Sequence changes in a minibinder against a Brevibacterium AbiEi antitoxin

The target is the AbiEi antitoxin from Brevibacterium, a transcriptional regulator of a type IV toxin-antitoxin system.

Target sequence: MTGFHRLDAPLPLSGLLALEYDGLLQRVTHDVWIPRGTVADPLLRTTALGEPPRPRLALSHRTAHWVWWGSVTGRAPALNEYTTLARRRMRAARSSWTVYERDVPPSERVDVSGTWVTSPERTLFDLLRGTTTMADPLPAARSAFARVPDADRHAFLAWLDRIERRPFIARTRALAFAAVRRPAAGPQTLTR

Starting binder: MKGDYIILFIGNREKDKKLLLKLLAKIYRRLKRLKKKYSKKSKKVIDAEKSYKSLKKYIEENF

Here is the predicted structure of the unmutated complex.
């Protein structure tokens, strides 16, 4: 028997925290815990997030970034971020999720066990595009690559070279080359 | 609100069983300590007893 099993935790939060301190569990989202030592991968992380709140959404931006590359603590960002598959007006999200009204064509998304996630390349592009409006975007841009392996960095740069006419593409390309070429400590030394 | 929190298991039966038995043992020890400190009508004892019984039943039904 394979796959994931969901168990309503038979404990209050204080009990789950005690089990985490004892080294039996680790927290991955606000409400989801996994056994300590479980290898978290994109499938597990997507499963822990659950189903999207609306149809025709992809996990995107910081949420997709966490799906692909995790985080130092192993925990998801508190705010779930989605992008529409085809640009449309969507009712505003409140405290737990938000939506970017953009297009995510099939080539820029991956089906992870029934949930759409923006591809690694599109995820990095979305995050870099968000930094281009900052007064000094390079530190934030470098942060987006800190956990990204060399193979994924190279795939991103190749993809970026192939895409055509997007808003701010020249600035985004320049920022990407600067951010990727100068990792602070190298990707291999920044492990979970 | 029952189900506020989820434990997500990867589906390897033997490893999952070992973890669940460790969790059950820790819950049992906590329940016994609470019973020494508090009345059986205390929310802390009632909640701990429910947790113990629920996990024990889950293990028995699935393993």
């Amino acid at each position: 028997m394979t796959g994931f099993h969901r168990l309503d935790a038979p404990l209050p939060l204080s009990g789950l925290l005690a089990l985490e301190y004892d080294g039996l569990l680790q927290r991955v989202t606000h409400d989801v815990w996994i056994p300590r030592g479980t290898v978290a991968d994109p499938l597990l992380r997507t499963t822990a997030l659950g189903e999207p709140p609306r149809p025709r959404l992809a996990l995107s931006h910081r949420t997709a970034h966490w799906v692909w590359w995790g985080s130092v603590t192993g925990r998801a960002p508190a705010l779930n971020e989605y992008t529409t598959l085809a640009r449309r007006r969507m009712r505003a999200a409140r405290s737990s999720w938000t939506v970017y009204e953009r297009d995510v064509p099939p080539s820029e998304r991956v089906d992870v066990s029934g949930t759409w996630v923006t591809s690694p390349e599109r995820t990095l592009f979305d995050l870099l595009r968000g930094t281009t409006t900052m007064a000094d975007p390079l530190p934030a841009a470098r942060s987006a690559f800190a956990r990204v392996p060399d193979a994924d960095r190279h795939a991103f740069l190749a993809w970026l070279d192939r895409i055509e006419r997007r808003p701010f593409i020249a600035r985004t390309r320049a920022l990407a080359f600067a951010a990727v070429r100068r990792p602070a400590a190298g990707p291999q030394t920044l492990t979970r | 609100m029952k189900g506020d929190y989820i434990i997500l298991f990867i589906g390897n039966r033997e490893k999952d069983k070992k973890l669940l038995l460790k969790l059950l043992a820790k819950i049992y020890r906590r329940l016994k300590r609470l019973k020494k400190k508090y009345s059986k009508k205390s929310k802390k004892v009632i909640d701990a007893e429910k947790s113990y019984k629920s996990l024990k039943k889950y293990i028995e039904e699935n393993f």

All structures and binding outcomes here are computed predictions, with nothing measured at the bench.

Trial 1. The Y5H and L8W variant is predicted to bind less tightly than the starting design, which remains the current lead. Binder Tyr5 lies against target Leu13, Leu16, Asp31 and Trp33, while binder Leu8 sits among target Phe4, Arg6, Val32, Thr47 and Ala48. The variant has no reliable placement. Histidine may cover too little hydrophobic surface, or tryptophan may be too bulky.

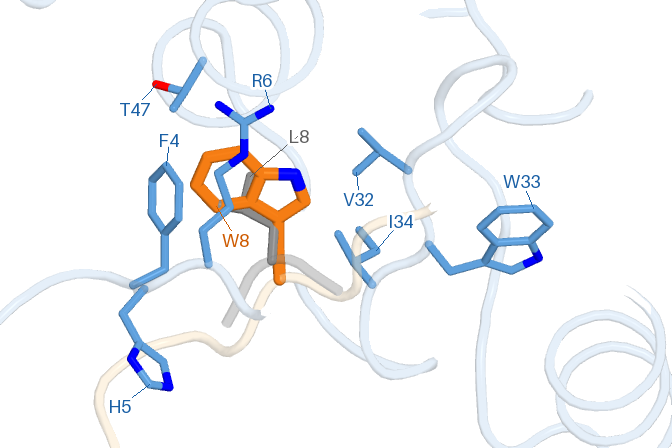
L8W near target Phe4, Arg6, Val32 and Thr47, with the old side chain gray, the new one orange and target residues blue. Only one of the repeated predictions is pictured each time, with dashes for its possible hydrogen bonds; the discussion ignores those that don't recur across predictions.

Trial 2. In terms of predicted binding, G3L with Y58W is a step backward. Binder Gly3, in a loop, only grazes target Asp8, and Tyr58, on the binder's second helix, rests on target Leu7. The new contacts are uncertain, so lost loop flexibility and an ill-fitting larger ring are only guesses.

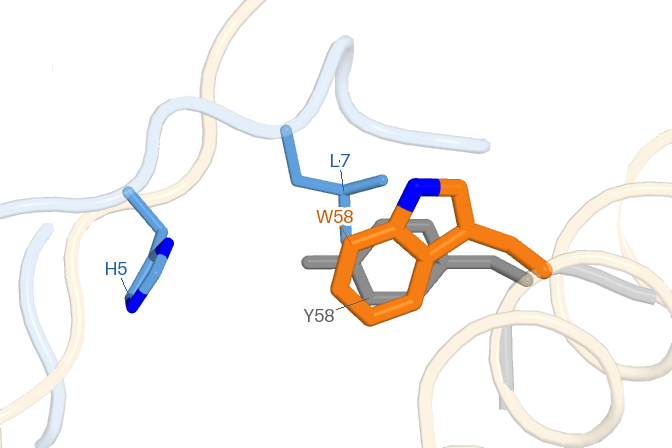
Y58W overlaid on the earlier pose, beside target His5 and Leu7.

Trial 3. With R13Q and I27K, modelled engagement of the target falls sharply. Binder Arg13 has no consistent partner, whereas binder Ile27 touches target Leu11. The variant cannot be placed with confidence, but putting a charge at a hydrophobic contact seems the likelier problem.

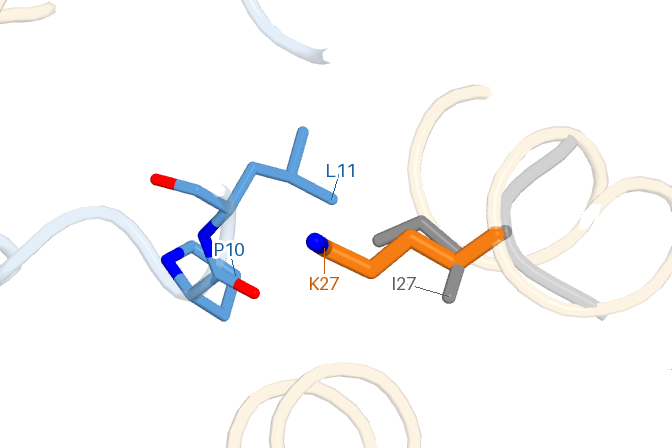
I27K overlaid on the earlier pose, beside target Pro10 and Leu11.

Trial 4. D4N and I10L leave the binder about as sticky as before in the prediction, and neither is kept. Binder residue 4 just brushes target Asp31 either way. Leucine at 10 retains target Phe4 and adds Thr38, but binder Ile7 loses target Leu16, possibly an even trade.

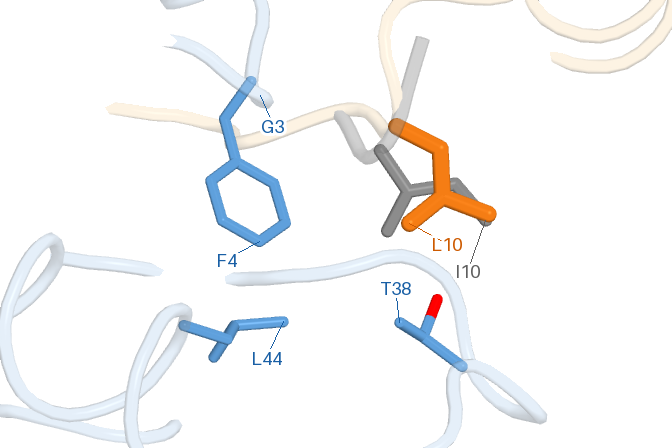
I10L with target Phe4, Thr38 and Leu44.

Trial 5. What I6M and I27L do, basically, is boost predicted binding, and the variant becomes the current lead. Binder Met6 keeps the backbone hydrogen bonds to target Asp31 and Trp33, while its packing moves from target Arg6 and Asp8 to Val32. Binder residue 27 switches from target Leu11 to Leu19. Elsewhere, binder Ile10 gains target Leu44, though binder Leu8 loses target Phe4. Better hydrophobic fit is plausible, but neither change can take the credit alone.

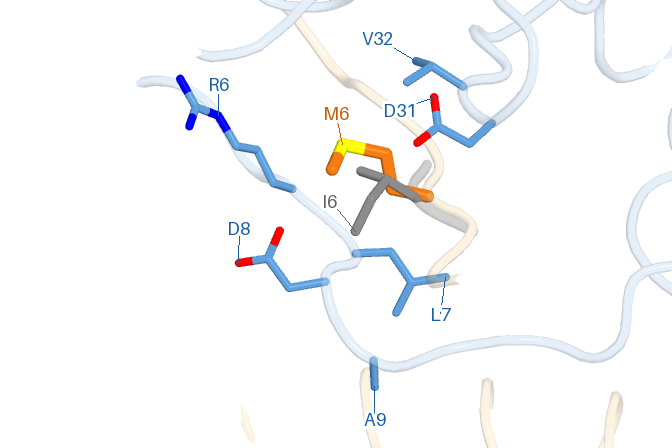
I6M with target Arg6, Asp8, Asp31 and Val32.

Trial 6. For D16F with K26T, the computed result is much tighter binding, and both carry forward. Binder Asp16 touched target His5, and phenylalanine reaches Leu7 as well. Binder Lys26 touched target Leu24, and threonine adds Leu19 and Asp22. Binder Gly11 also gains hydrogen bonds through its backbone to target Gly3 and His5. Both changes remove a charge near target leucines, which may suit this face of the binder's first helix.

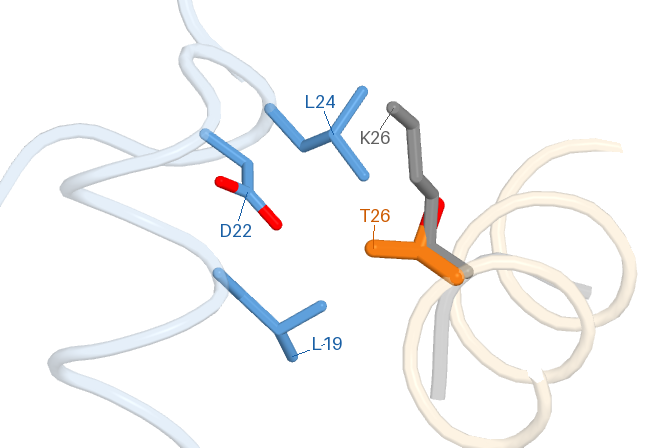
K26T with target Leu19, Asp22 and Leu24.

Trial 7. The Y5N and M6I variant is predicted to bind more tightly and takes over as the current lead. Binder Asn5 gives up tyrosine's packing against target Leu13 and Leu16 but forms a backbone hydrogen bond with target Leu11. The restored binder Ile6 trades target Arg6 for Asp8 and Ala9. Backbone pairing shifts too: binder Ile7 moves from target Leu7 to Ala9, and binder Phe9 pairs with target Leu7. The gain may come from this realignment of the strands.

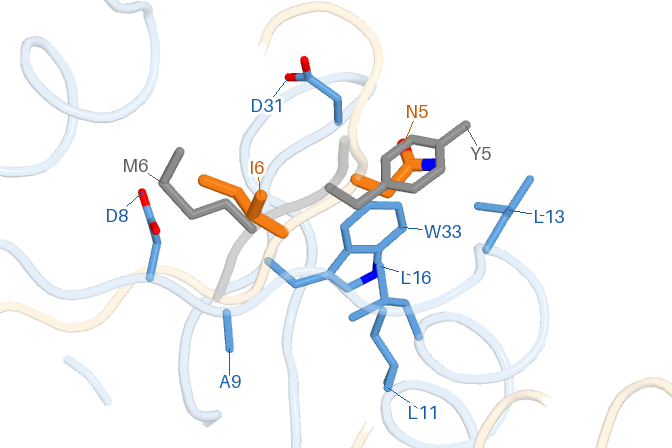
Y5N and M6I with target Asp8, Ala9, Leu11, Asp31 and Trp33.

Trial 8. For predicted binding, F9V with D47L is a large step backward. Binder Phe9 spans target Leu7 and Pro35, whereas valine holds only Pro35 and moves its backbone bond to target His5. Binder Asn5 loses its bond to target Leu11. Binder Asp47 rested on target Ser14, which leucine hardly reaches. Losing the ring may unsettle the strand pairing, though either change could contribute.

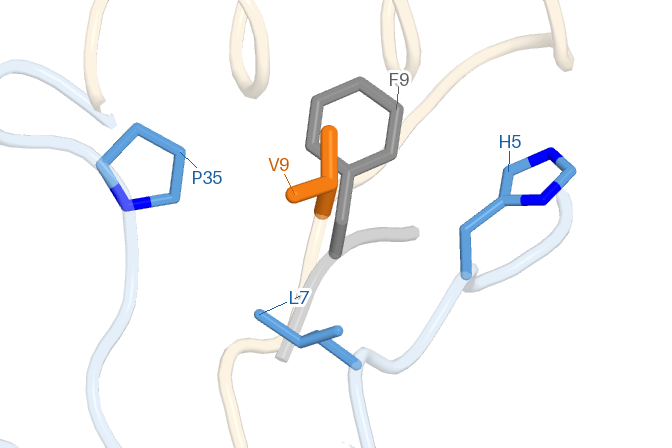
F9V with target His5, Leu7 and Pro35.

Trial 9. With K2Y and R13M, modelled engagement holds about steady, so the current lead stays. Binder Lys2 had no regular contact, while tyrosine lies against target Val32, Ala48 and Gly50 and hydrogen bonds with Asp31 and Thr47. Binder residue 13 touches target Leu7 either way. The added contacts do not explain the flat result.

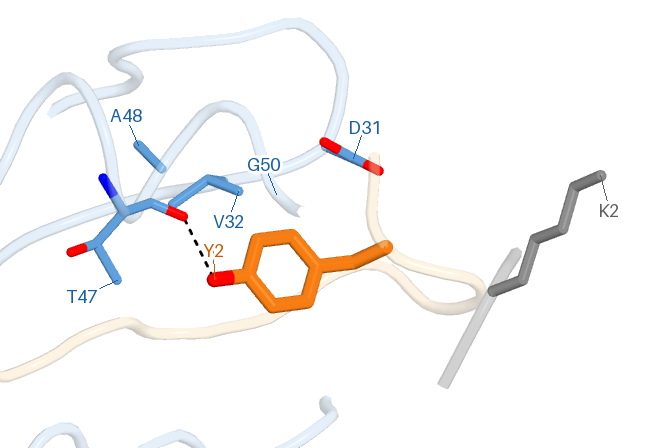
K2Y near target Asp31, Val32, Thr47 and Ala48, with the old binder overlaid on the new pose.

Trial 10. D4H and G11W make the binder far less sticky in the prediction. Binder Asp4 only skims target Pro10 and Asp31, but binder Gly11 pairs its backbone with target His5. No dependable pose emerges for the variant. A large ring in place of glycine may obstruct that close approach.

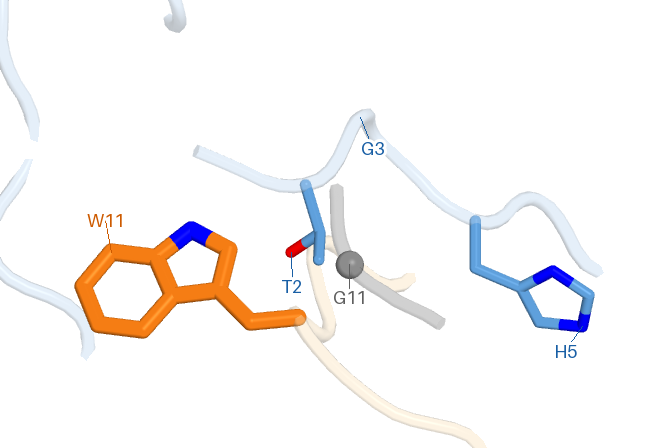
G11W with target Thr2, Gly3 and His5.

Trial 11. What K2N and L19P do is greatly reduce predicted binding. Binder Lys2 has no steady contact to lose, while binder Leu19 leans on target Pro35. The variant's placement is uncertain, but proline lacks the backbone NH a helix needs and probably distorts the binder's first helix.

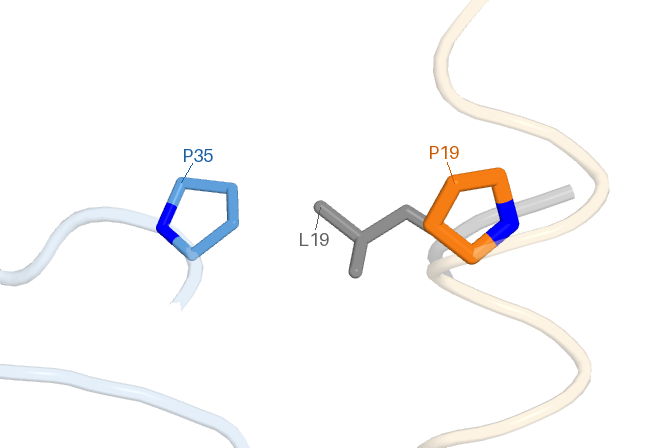
L19P overlaid on the earlier pose, beside target Pro35.

Trial 12. For G11Y with L23V, computed binding is much weaker. The changes affect binder Gly11, paired with target His5, and binder Leu23, nestled against target Leu19 and Leu24. There is no trustworthy new pose to inspect. Tyrosine could crowd the strand, and the shorter valine could loosen the helix contact.

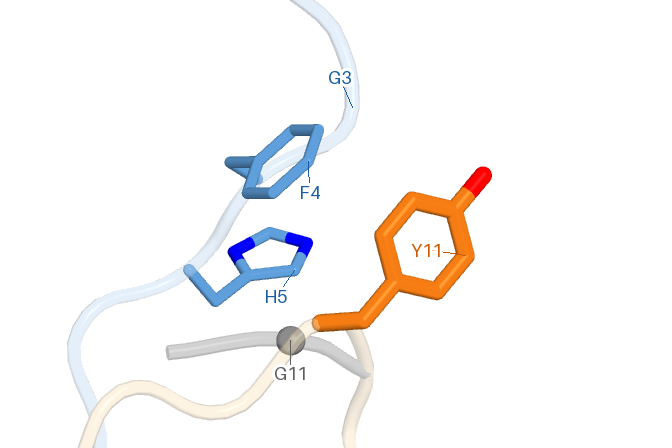
G11Y overlaid on the earlier pose, beside target Gly3, Phe4 and His5.

Trial 13. The I6V and L23F variant is expected to bind far less tightly than the current lead. Binder Phe23 adds target Leu25 to its neighbors, but binder Val6 exchanges target Asp8, Ala9 and Val32 for Arg6. The backbone bonds from binder Asn5 and Ile7 to target Leu11 and Ala9 disappear as the strand returns to its earlier pairing. That slip may outweigh the extra packing.

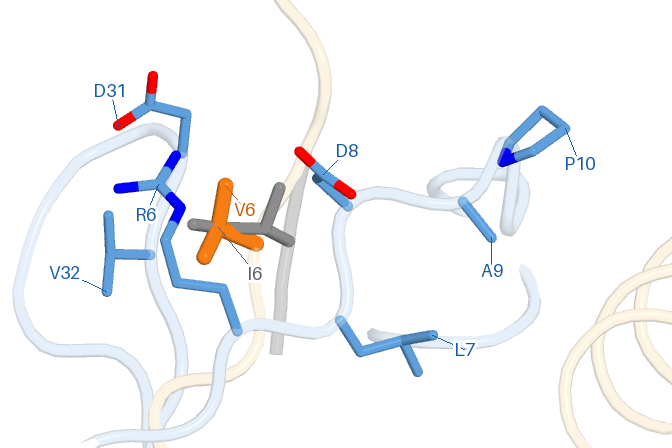
I6V with target Arg6, Asp8, Ala9 and Val32.

Trial 14. In predicted binding, K2L with G11N is a major setback. Binder Leu2 makes only glancing contact with target Asp31. Binder Asn11 still hydrogen bonds to target His5, but its backbone now pairs with target Gly3, and binder Asn5 loses target Leu11. Even a modest side chain at 11 may disturb the strand.

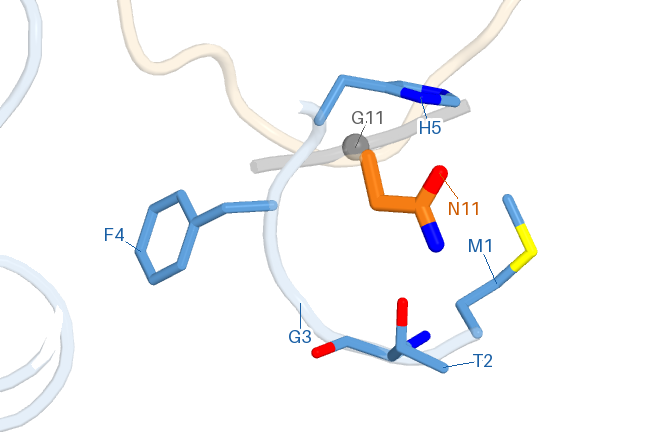
G11N with target Gly3, Phe4 and His5.

Trial 15. With G11H and L55I, modelled engagement drops steeply. In the current lead, binder Gly11 pairs with target His5 and binder Leu55 meets target Leu11, but the variant's contacts cannot be read reliably. Isoleucine might fit the helix poorly, though replacing glycine is the feature shared with trials 10, 12 and 14.

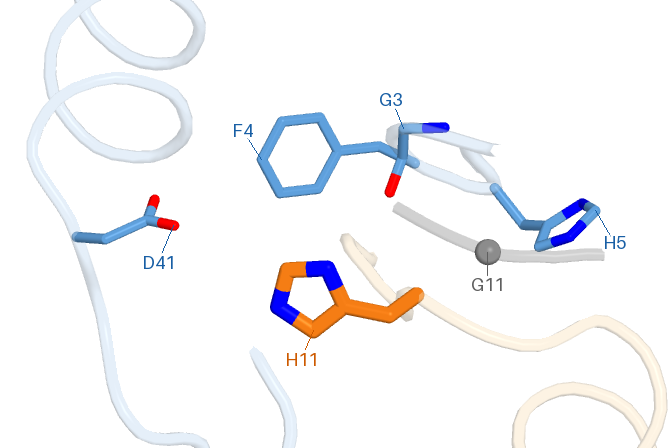
G11H with target Gly3, Phe4, His5 and Asp41.

Trial 16. D4E and N5Y basically leave predicted binding as it was, and neither is kept. Binder residue 4 stays marginal. Binder Tyr5 regains target Leu13 and Leu16 but loses the backbone bond to target Leu11, and binder Ile7 pairs with target Leu7 again. Packing may compensate for the altered pairing, which cautions against crediting asparagine alone for trial 7.

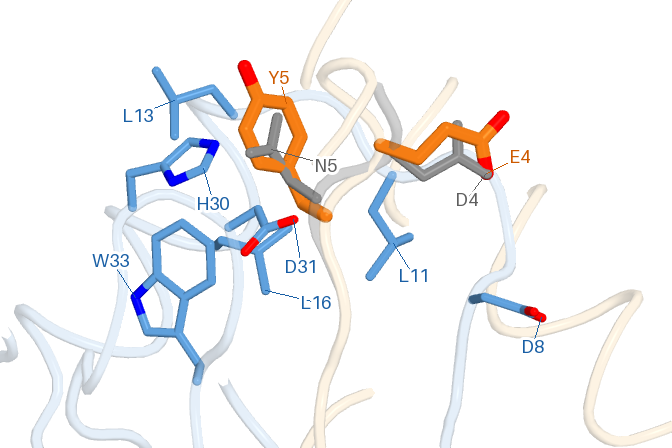
N5Y and D4E with target Leu11, Leu13, Leu16, Asp31 and Trp33.

The best design overall comes from trial 7. It carries Y5N, D16F, K26T and I27L, has a confidently modelled interface, and is predicted to bind far better than the start.

Final binder: MKGDNIILFIGNREKFKKLLLKLLATLYRRLKRLKKKYSKKSKKVIDAEKSYKSLKKYIEENF

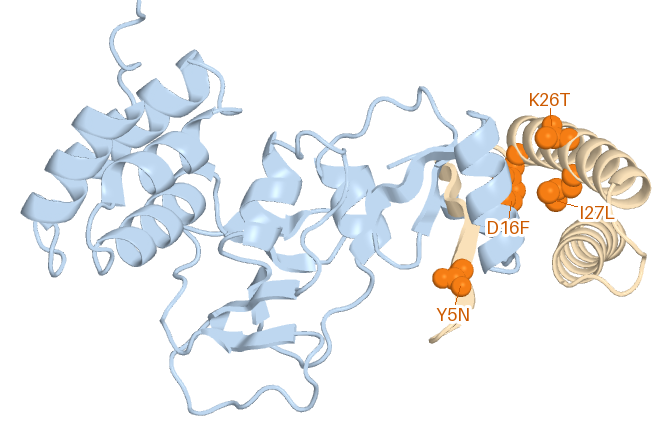
The whole final complex, with the target pale blue, the binder pale orange and side chains that differ from the start as orange spheres.

The predictions favor a binder whose strand, positions 5 to 11, pairs its backbone with two target segments, His5 to Leu11 and Asp31 to Trp33. Along that binder strand, the best design has isoleucine at 6 and 7, leucine at 8, an aromatic ring at 9 and glycine at 11. Position 5 appears to accept asparagine or tyrosine, and position 10 isoleucine or leucine.

On the binder's first helix, the predictions favor an uncharged, largely hydrophobic face: Phe16 against target Leu7 to Ala9, Leu19 against target Pro35, and Leu23, Thr26 and Leu27 over the patch formed by target Leu19 and Leu24. From the binder's second helix, Leu55 and Tyr58 cover target Ala9 to Leu11.

The clearest thing to avoid is replacing binder Gly11. Proline at 19, lysine at 27, tryptophan at 8 and valine at 6 or 9 also appear in designs predicted to be weaker, although each came with a second change that could share the blame. Extra contacts from the loop at binder position 2 bring no evident predicted gain.